# An antibody Fv against a DUF2188 protein

Our target is a DUF2188 domain-containing protein from Bacillaceae, possibly one domain of a longer chain. The binding site spans several strands and two loops rich in charged residues.

Here is the target: MEAKIFHVVPNEEKNKWDIKIEGRDHAEKTFDKKDIATDEARKLADEARPSQVVLHRENGEIEDVSKYSTNG

And here is our starting Fv: VH: QVQLVESGPGRVKPSQTLSLTCTVSGDSISNFLVKWNWIRQPAGKELEWIGRILQLVFTTYNPSLKSRVTISVDRSKNEFSLTLNSVTAADTAVYFCGRQRLFHYFDYWGQGTLVTVSS VL: AIQMTQSPSTLSASVGDRVTITCRASQDISSYLAWYQQKPGKAPKLLIYDASTLQSGVPTRFSGSGSGTEFTLTISSLQPDDFASYYCQQSYEYWTFGRGTKVEIK

Co-folded model of the target and the binder:
């Protein structure tokens, strides 16, 4: 089963953070703060196992990859 | 200016492995604001996205091809490569490499290289 | 997967004609649609992204419209350089392309 991947990325036009699903260009949700976007992405990933959360820095570089297995 | 150039054999026998390389100039293969993609086009048919690599290691593949595809990077040569296993005549196509802005459109493409799968 | 149905498959036109090409998505894709031009033996060239935004350097005779499931590319006055194939591409979920529209000399 292929894992669903949630990216937490900076929004280019504003000082905001998007949750985007890999393979989709549109944002699923947008937040003012990274920590709030991260918490929501982790919740979505937990609900959609197997899944991953990929955190990006403000400059776009990948900061962290967390995996959510089917047994968790 | 960013340029992408595909290279590899023009002919591959059925059941063998197709290997192609995209050489990048005008940008770094390590650029974390872009994804490096492979796309193909069979004669007279639509373009098909094959897969991509982000930040040298994070790969995503078209589900229909995932079992046969690998994309990898050679940092020292500023290149990324496509490996497609167990080819058949259906894999005959023009293969393009492409640069994609992160979660955006493809802004630079190579000119393409024809790969024919035949005995 | 999201299917893109593009019409017509072939279109014959003369220089100066207004040309309209349509693309229909199998589900709502908002405005996540791009149009490409491709000439034989050459790479596709991005014309329009986000359904209606013209790429830098593309002539203003090209325009895009639509949202949801139905999209159009229009060439207001066809020029000799515009005889080519045109593809739509959705980016809402993965990346799928239409089958193309070949614009030929009448």
């Amino acid at each position: 089963m292929e894992a669903k991947i949630f990216h937490v990325v900076p929004n280019e036009e504003k000082n905001k953070w998007d949750i985007k699903i890999e393979g989709r260009d549109h944002a699923e949700k947008t937040f003012d703060k990274k920590d709030i976007a991260t918490d929501e992405a982790r919740k979505l990933a937990d609900e959609a196992r197997p899944s991953q959360v990929v955190l990006h820095r403000e400059n776009g570089e990948i900061e962290d990859v967390s995996k959510y297995s089917t047994n968790g | 200016q960013v340029q992408l150039v595909e290279s590899g054999p023009g002919r591959v026998k059925p059941s063998q492995t197709l290997s192609l390389t995209c050489t990048v100039s005008g940008d770094s293969i390590s650029n974390f604001l872009v994804k490096w993609n492979w796309i193909r086009q069979p004669a007279g048919k639509e373009l098909e996205w094959i897969g991509r690599i982000l930040q040298l290691v994070f790969t995503t593949y078209n589900p229909s091809l995932k079992s046969r595809v690998t994309i990898s990077v050679d940092r020292s040569k500023n290149e990324f490569s496509l490996t497609l296993n167990s080819v058949t005549a259906a894999d005959t196509a023009v293969y393009f490499c492409g640069r994609q802005r992160l979660f955006h459109y493809f802004d630079y493409w190579g000119q393409g290289t024809l790969v024919t799968v035949s005995s | 997967a999201i299917q893109m149905t593009q019409s017509p498959s072939t279109l014959s036109a003369s220089v100066g004609d207004r040309v309209t090409i349509t693309c229909r998505a199998s589900q709502d894709i908002s405005s996540y649609l791009a149009w490409y031009q491709q000439k034989p033996g050459k790479a596709p060239k991005l014309l329009i992204y986000d359904a209606s935004t013209l790429q830098s350097g593309v002539p203003t005779r090209f325009s895009g419209s639509g949202s949801g499931t139905e999209f159009t590319l229009t060439i207001s006055s066809l020029q000799p350089d515009d005889f080519a194939s045109y593809y739509c591409q959705q980016s809402y979920e993965y990346w799928t392309f239409g089958r193309g529209t070949k614009v030929e000399i009448k």

Numbering runs sequentially along each chain. Binder residues carry a VH or VL label, and unlabelled residues belong to the target, including those two loops, E22 to H26 and E58 to I62. All the structures and effects we discuss come from computation, with none measured by experiment. Each mutant is built on, and compared with, the best design so far, which we call the incumbent.

## The heavy and light loops across the site

We begin with VH Y61F, which is predicted to be harmless. Neither ring makes a lasting contact with the target, and the starting design remains the incumbent.

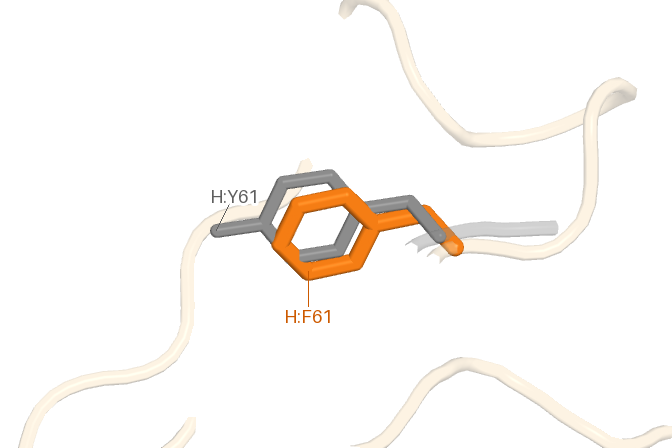
VH Y61F has the old side chain in gray and the new in orange, with no target residue (blue in other close-ups) near enough to draw. The close-ups each come from a single predicted structure, whose polar contacts are dashed; some don't hold up in repeat predictions, and the text doesn't count them.

Next come VH T60K, VH L102F and VL Y32I, together predicted to destabilize the complex. In the incumbent, VH T60 hydrogen-bonds to E22 and VL Y32 rests against D25 and H26, while VH L102 has no steady partner. Disturbing those contacts could explain the loss, but the mutant's pose is too uncertain to tell.

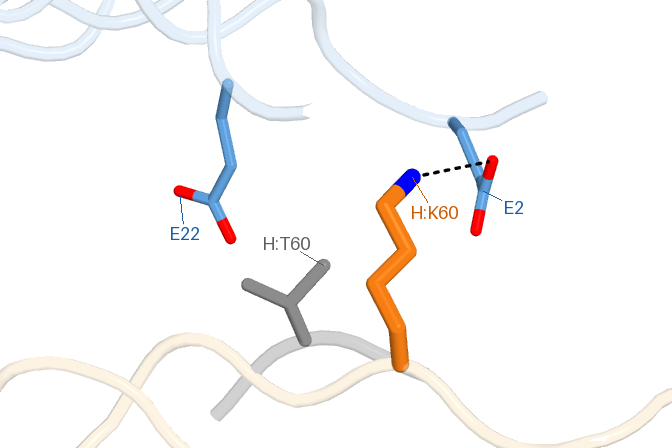
VH T60K is shown with target E2 and E22.

Combining VH F103H, VL S91D and VL Y94F is expected to give a weaker binder. The original VH F103 lies on H7, V9 and K20, VL S91 hydrogen-bonds to D25, and VL Y94 pairs its backbone with G23. An aspartate facing D25 might be repelled, though without a reliable pose that remains a guess.

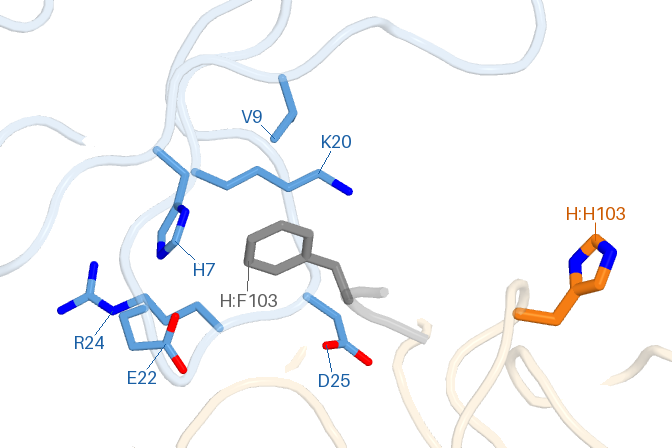
VH F103H, laid onto the earlier pose, appears with target residues including H7, V9 and K20.

The mutant with VH F58M, VH T60S and VL Y92N is predicted to be harmful. It alters residues that meet three places: the hydrophobic patch of I5, V54 and I62, then E22, then H26. The new complex cannot be placed with confidence, so we cannot say which contact suffers.

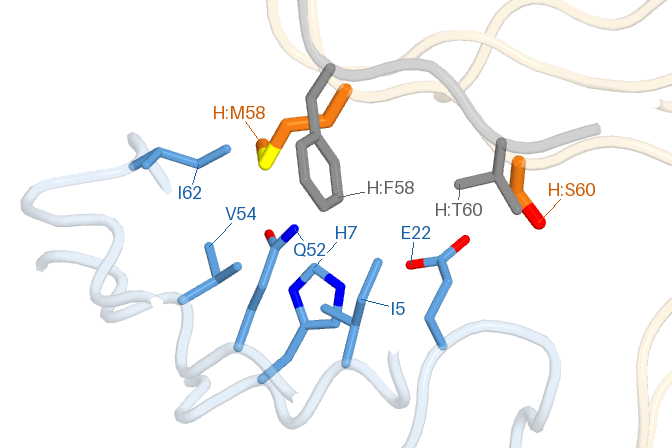
VH F58M and T60S are overlaid on the earlier pose, near target I5, E22, V54 and I62.

## The heavy chain at E22 and the N59 to I62 stretch

Now take VH F32Y, L33R and H104G, which are predicted to stabilize the complex. VH Y32 keeps the ring contacts with N59, G60 and E61 and adds a hydrogen bond to N59. VH R33 bonds to the backbone of N59, a residue the leucine only grazed. VH position 104 is marginal before and after.

Some contacts go, including the hydrogen bond from VH T60 to E22. The new polar contacts plausibly outweigh the losses, but no single substitution can claim the credit. All three enter the incumbent.

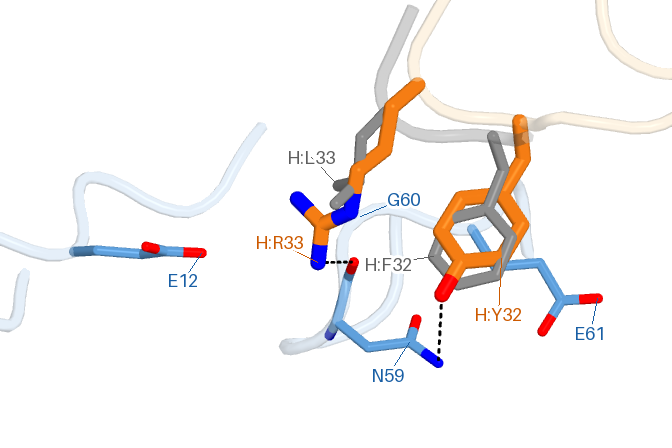
VH F32Y and L33R are drawn with target E12, N59, G60 and E61.

With VH R52G, we have what is expected to be a much stronger binder, and it becomes the incumbent. The arginine formed a salt bridge with E22, whereas glycine makes no steady contact. Its neighbours shift: VH Q55 gains a hydrogen bond to the G60 backbone and contact with E61, while VH F58 leaves I62 and V65 for I5.

Perhaps the bulky arginine kept CDR-H2 from settling, and its charge was dispensable because VH K35 also pairs with E22. A salt bridge can cost more than it contributes.

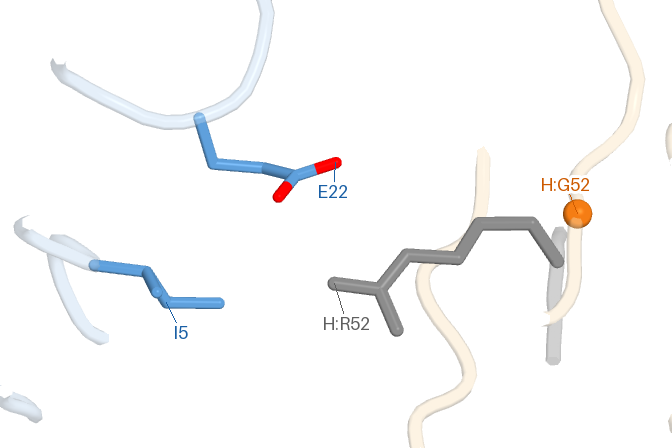
VH R52G appears with target I5 and E22.

VH Q55N is predicted to be helpful, and we carry it forward. The asparagine gives up the bond to G60 but stays against E61 and I62, still hydrogen-bonded to the I62 backbone. Meanwhile VH R33 settles against N59, and VH F58 against H7 and I62. An amide one carbon shorter may let the surrounding surfaces close up.

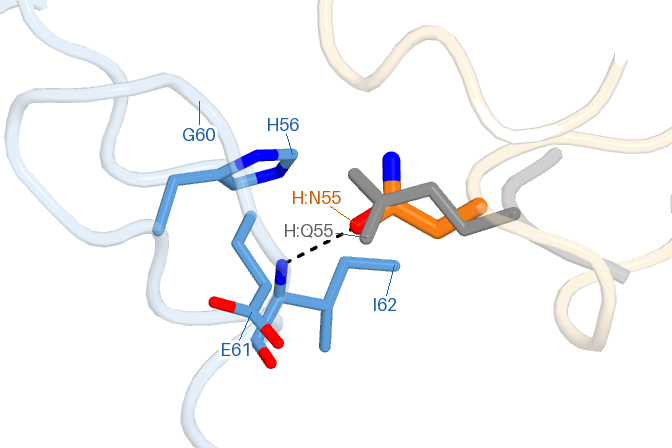
VH Q55N is shown among target H56, G60, E61 and I62.

## The light chain at G23 to H26, and the tip of CDR-H2

For VL Y32F, the prediction is essentially no change, and the incumbent stays. Either ring lies against D25 and H26, so the hydroxyl seems to add little.

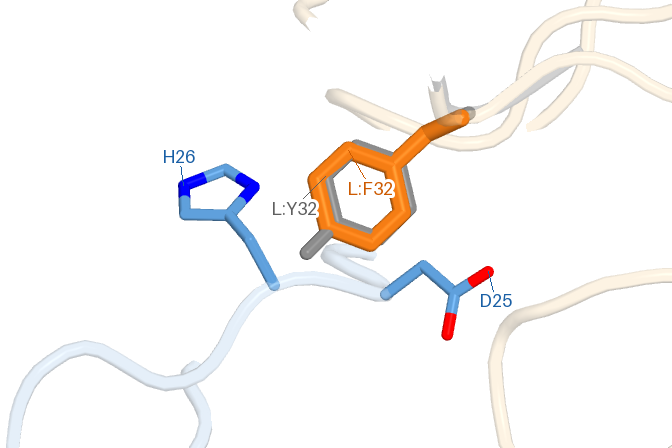
VL Y32F sits beside target D25 and H26.

VH N55K is predicted to destabilize the complex severely. Lysine still touches E61 and I62, but the hydrogen bond to the I62 backbone disappears, and VH R33 loses its packing against N59. Even beside acidic E61, a positive charge apparently cannot replace a well-placed amide.

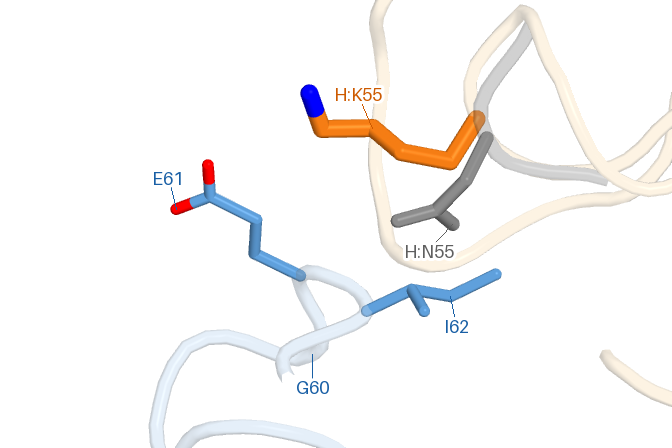
VH N55K is drawn with target G60, E61 and I62.

Shortening an acid, VL E93D, is predicted to be harmless, with no gain to carry forward. Aspartate loses the glutamate's packing against R24 but keeps the salt bridge, suggesting that charge matters more than length.

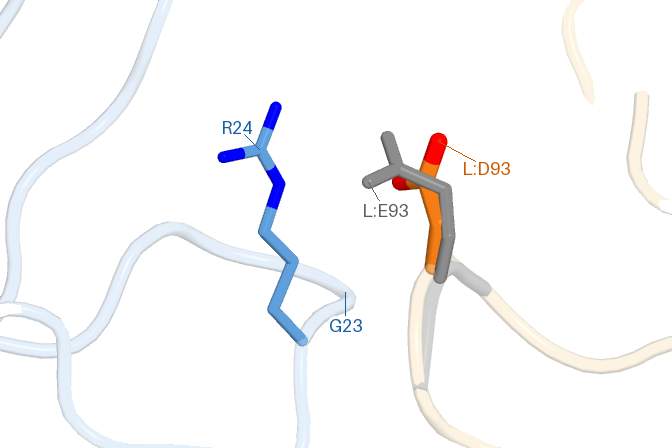
VL E93D appears with target G23 and R24.

We expect a weaker binder from VL S91Y. Both residues touch D25 and pair with its backbone, but only serine makes an additional hydrogen bond to it. Tyrosine's hydroxyl presumably lies too far out to do the same job.

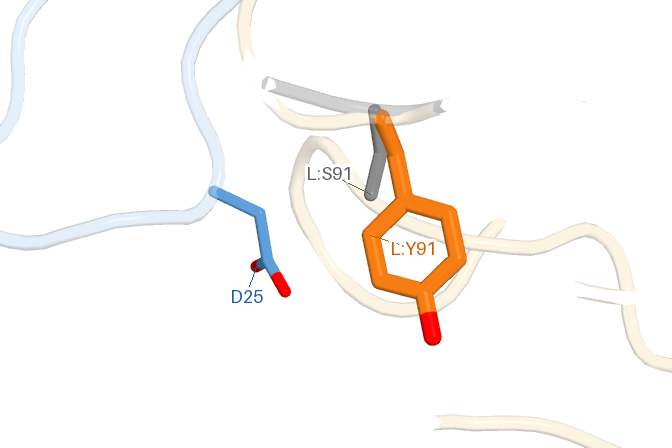
VL S91Y is shown next to target D25.

Back in CDR-H2, VH N55Y is predicted to be very harmful. The ring touches I62 but loses the backbone hydrogen bond and the contact with E61, and VH R33 again stops nestling against N59. As with lysine, a large side chain seems unable to reproduce the amide's fit.

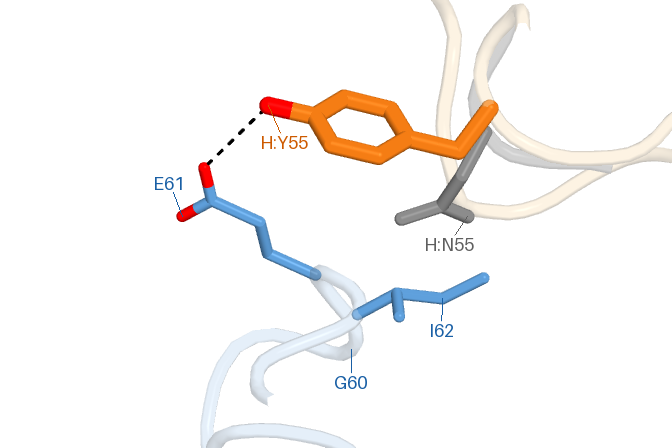
VH N55Y is seen with target G60, E61 and I62.

## CDR-H3 and the surrounding rim

Together, VH F103L, VL Y32D and VL E93D are expected to make a far weaker binder. In the incumbent, VH F103 spans H7, K20, E22 and R24; leucine here reaches only V9 and K20. VL D32 trades ring packing for a hydrogen bond to H26, and VL D93 loses the R24 salt bridge.

Contacts also slip between VH CDR-H1 and N59, and between VL Y92 and H26. Since VL E93D alone is tolerated, suspicion falls on the other two substitutions or on the combination.

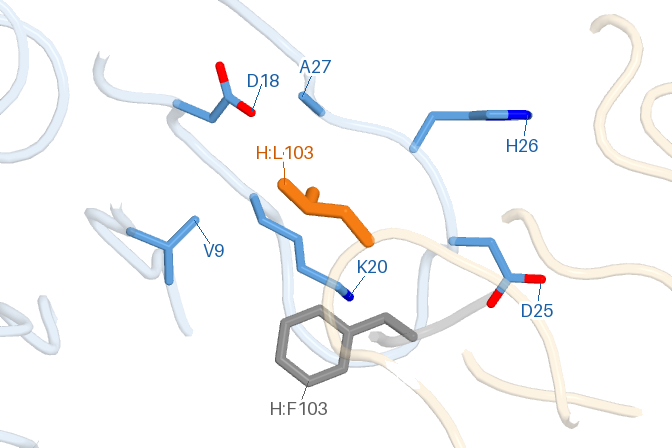
VH F103L, with the old binder laid onto the new pose, appears near target V9, K20, D25 and H26.

VH T59V, VH T60S and VL E93D are predicted to leave stability about where it is, so we keep the incumbent. VH position 59 has no steady partner either way. The hydrogen bond from VH T60 to E22, present again in the incumbent, survives with serine, and VL D93 holds the R24 salt bridge. Losing some packing appears tolerable while these polar links remain.

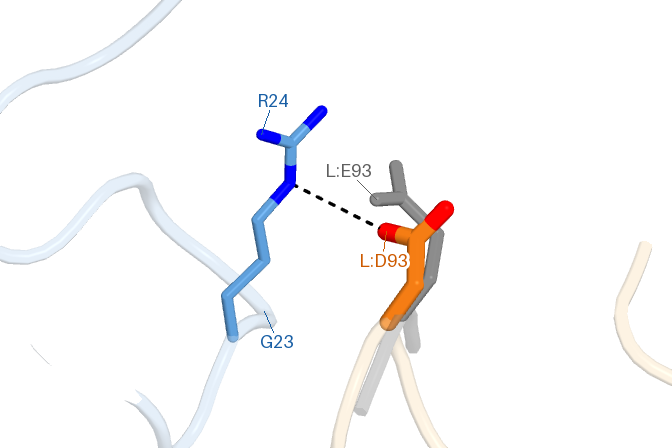
VL E93D is drawn beside target G23 and R24.

A large destabilization is predicted for VH L54S, VH T60K and VL E93Q. These replace a hydrophobic contact with I62, a hydroxyl bonded to E22 and the charge paired with R24. Any of them could matter, and the mutant has no trustworthy pose to settle the question.

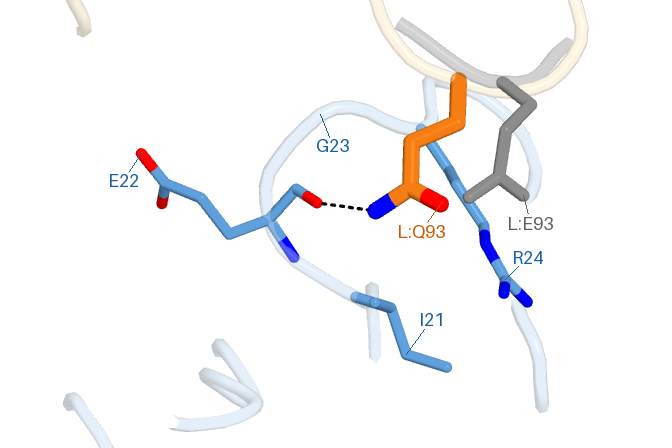
VL E93Q is shown with target I21, E22, G23 and R24.

The set of VH Y32N, R33K and F103L is predicted to be harmful. VH K33 preserves a salt bridge to E12 that the incumbent's arginine makes, but both CDR-H1 positions lose touch with N59. VH L103 keeps K20, E22 and R24 while letting go of H7. Smaller side chains probably cover the site less well, although we cannot apportion the effect.

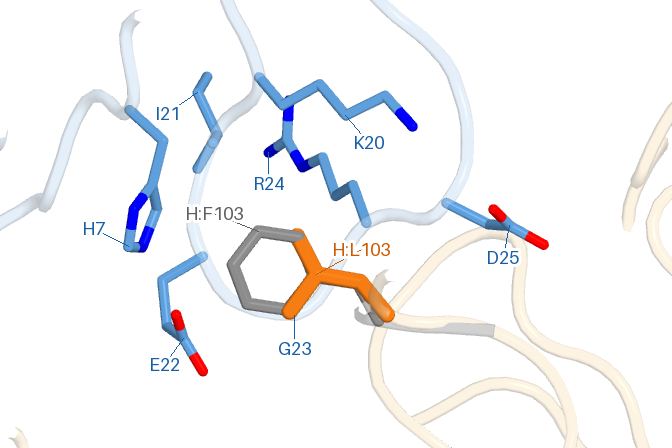
VH F103L appears among target residues including H7, K20, E22 and R24.

VL Y92H is expected to bind about as well as the incumbent, which stays. Histidine still lies against H26, though the hydrogen bond from the binder's backbone is lost, so that bond appears dispensable here.

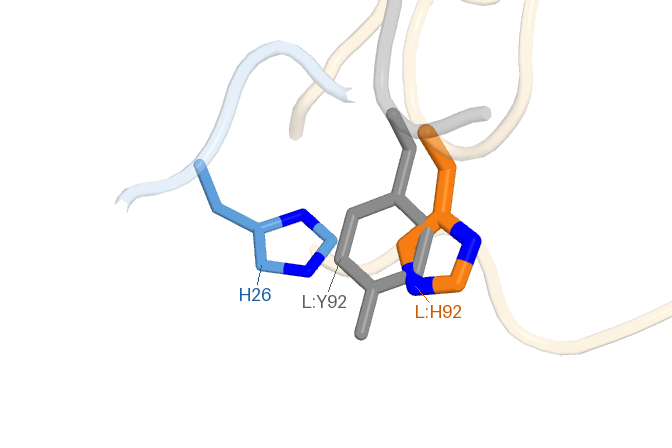
VL Y92H is drawn with target H26.

## The whole interface

The best design overall carries VH F32Y, L33R, R52G, Q55N and H104G, with VL unchanged. It is expected to be a much stronger binder than the start, and its interface is modelled with confidence.

Here is its sequence: VH: QVQLVESGPGRVKPSQTLSLTCTVSGDSISNYRVKWNWIRQPAGKELEWIGGILNLVFTTYNPSLKSRVTISVDRSKNEFSLTLNSVTAADTAVYFCGRQRLFGYFDYWGQGTLVTVSS VL: AIQMTQSPSTLSASVGDRVTITCRASQDISSYLAWYQQKPGKAPKLLIYDASTLQSGVPTRFSGSGSGTEFTLTISSLQPDDFASYYCQQSYEYWTFGRGTKVEIK

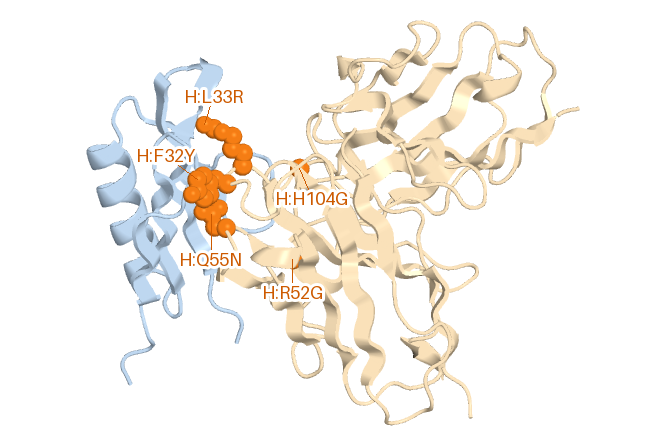
The final complex has the target in pale blue, the binder in pale orange and the side chains changed from the start as orange spheres.

So what does this target want? The predictions speak most clearly about CDR-H2. They favor glycine over arginine at VH 52, and a short amide at VH 55 that bonds to the I62 backbone. Beside these, hydrophobic VH L54 and F58 cover the patch around I62. They also favor VH Y32 and R33 against N59 and a phenylalanine at VH 103 across H7 and K20, though that evidence comes from combined substitutions.

Along E22 to H26, the favored pattern is a small hydroxyl at VH 60 and VL 91, an acid of either length at VL 93, and a ring at VL 32 and VL 92, with VH K35 supplying a positive charge for E22. The predictions argue against lysine or tyrosine at VH 55 and tyrosine at VL 91. More tentatively, they discourage lysine at VH 60, a smaller side chain at VH 103 and new acids facing D25.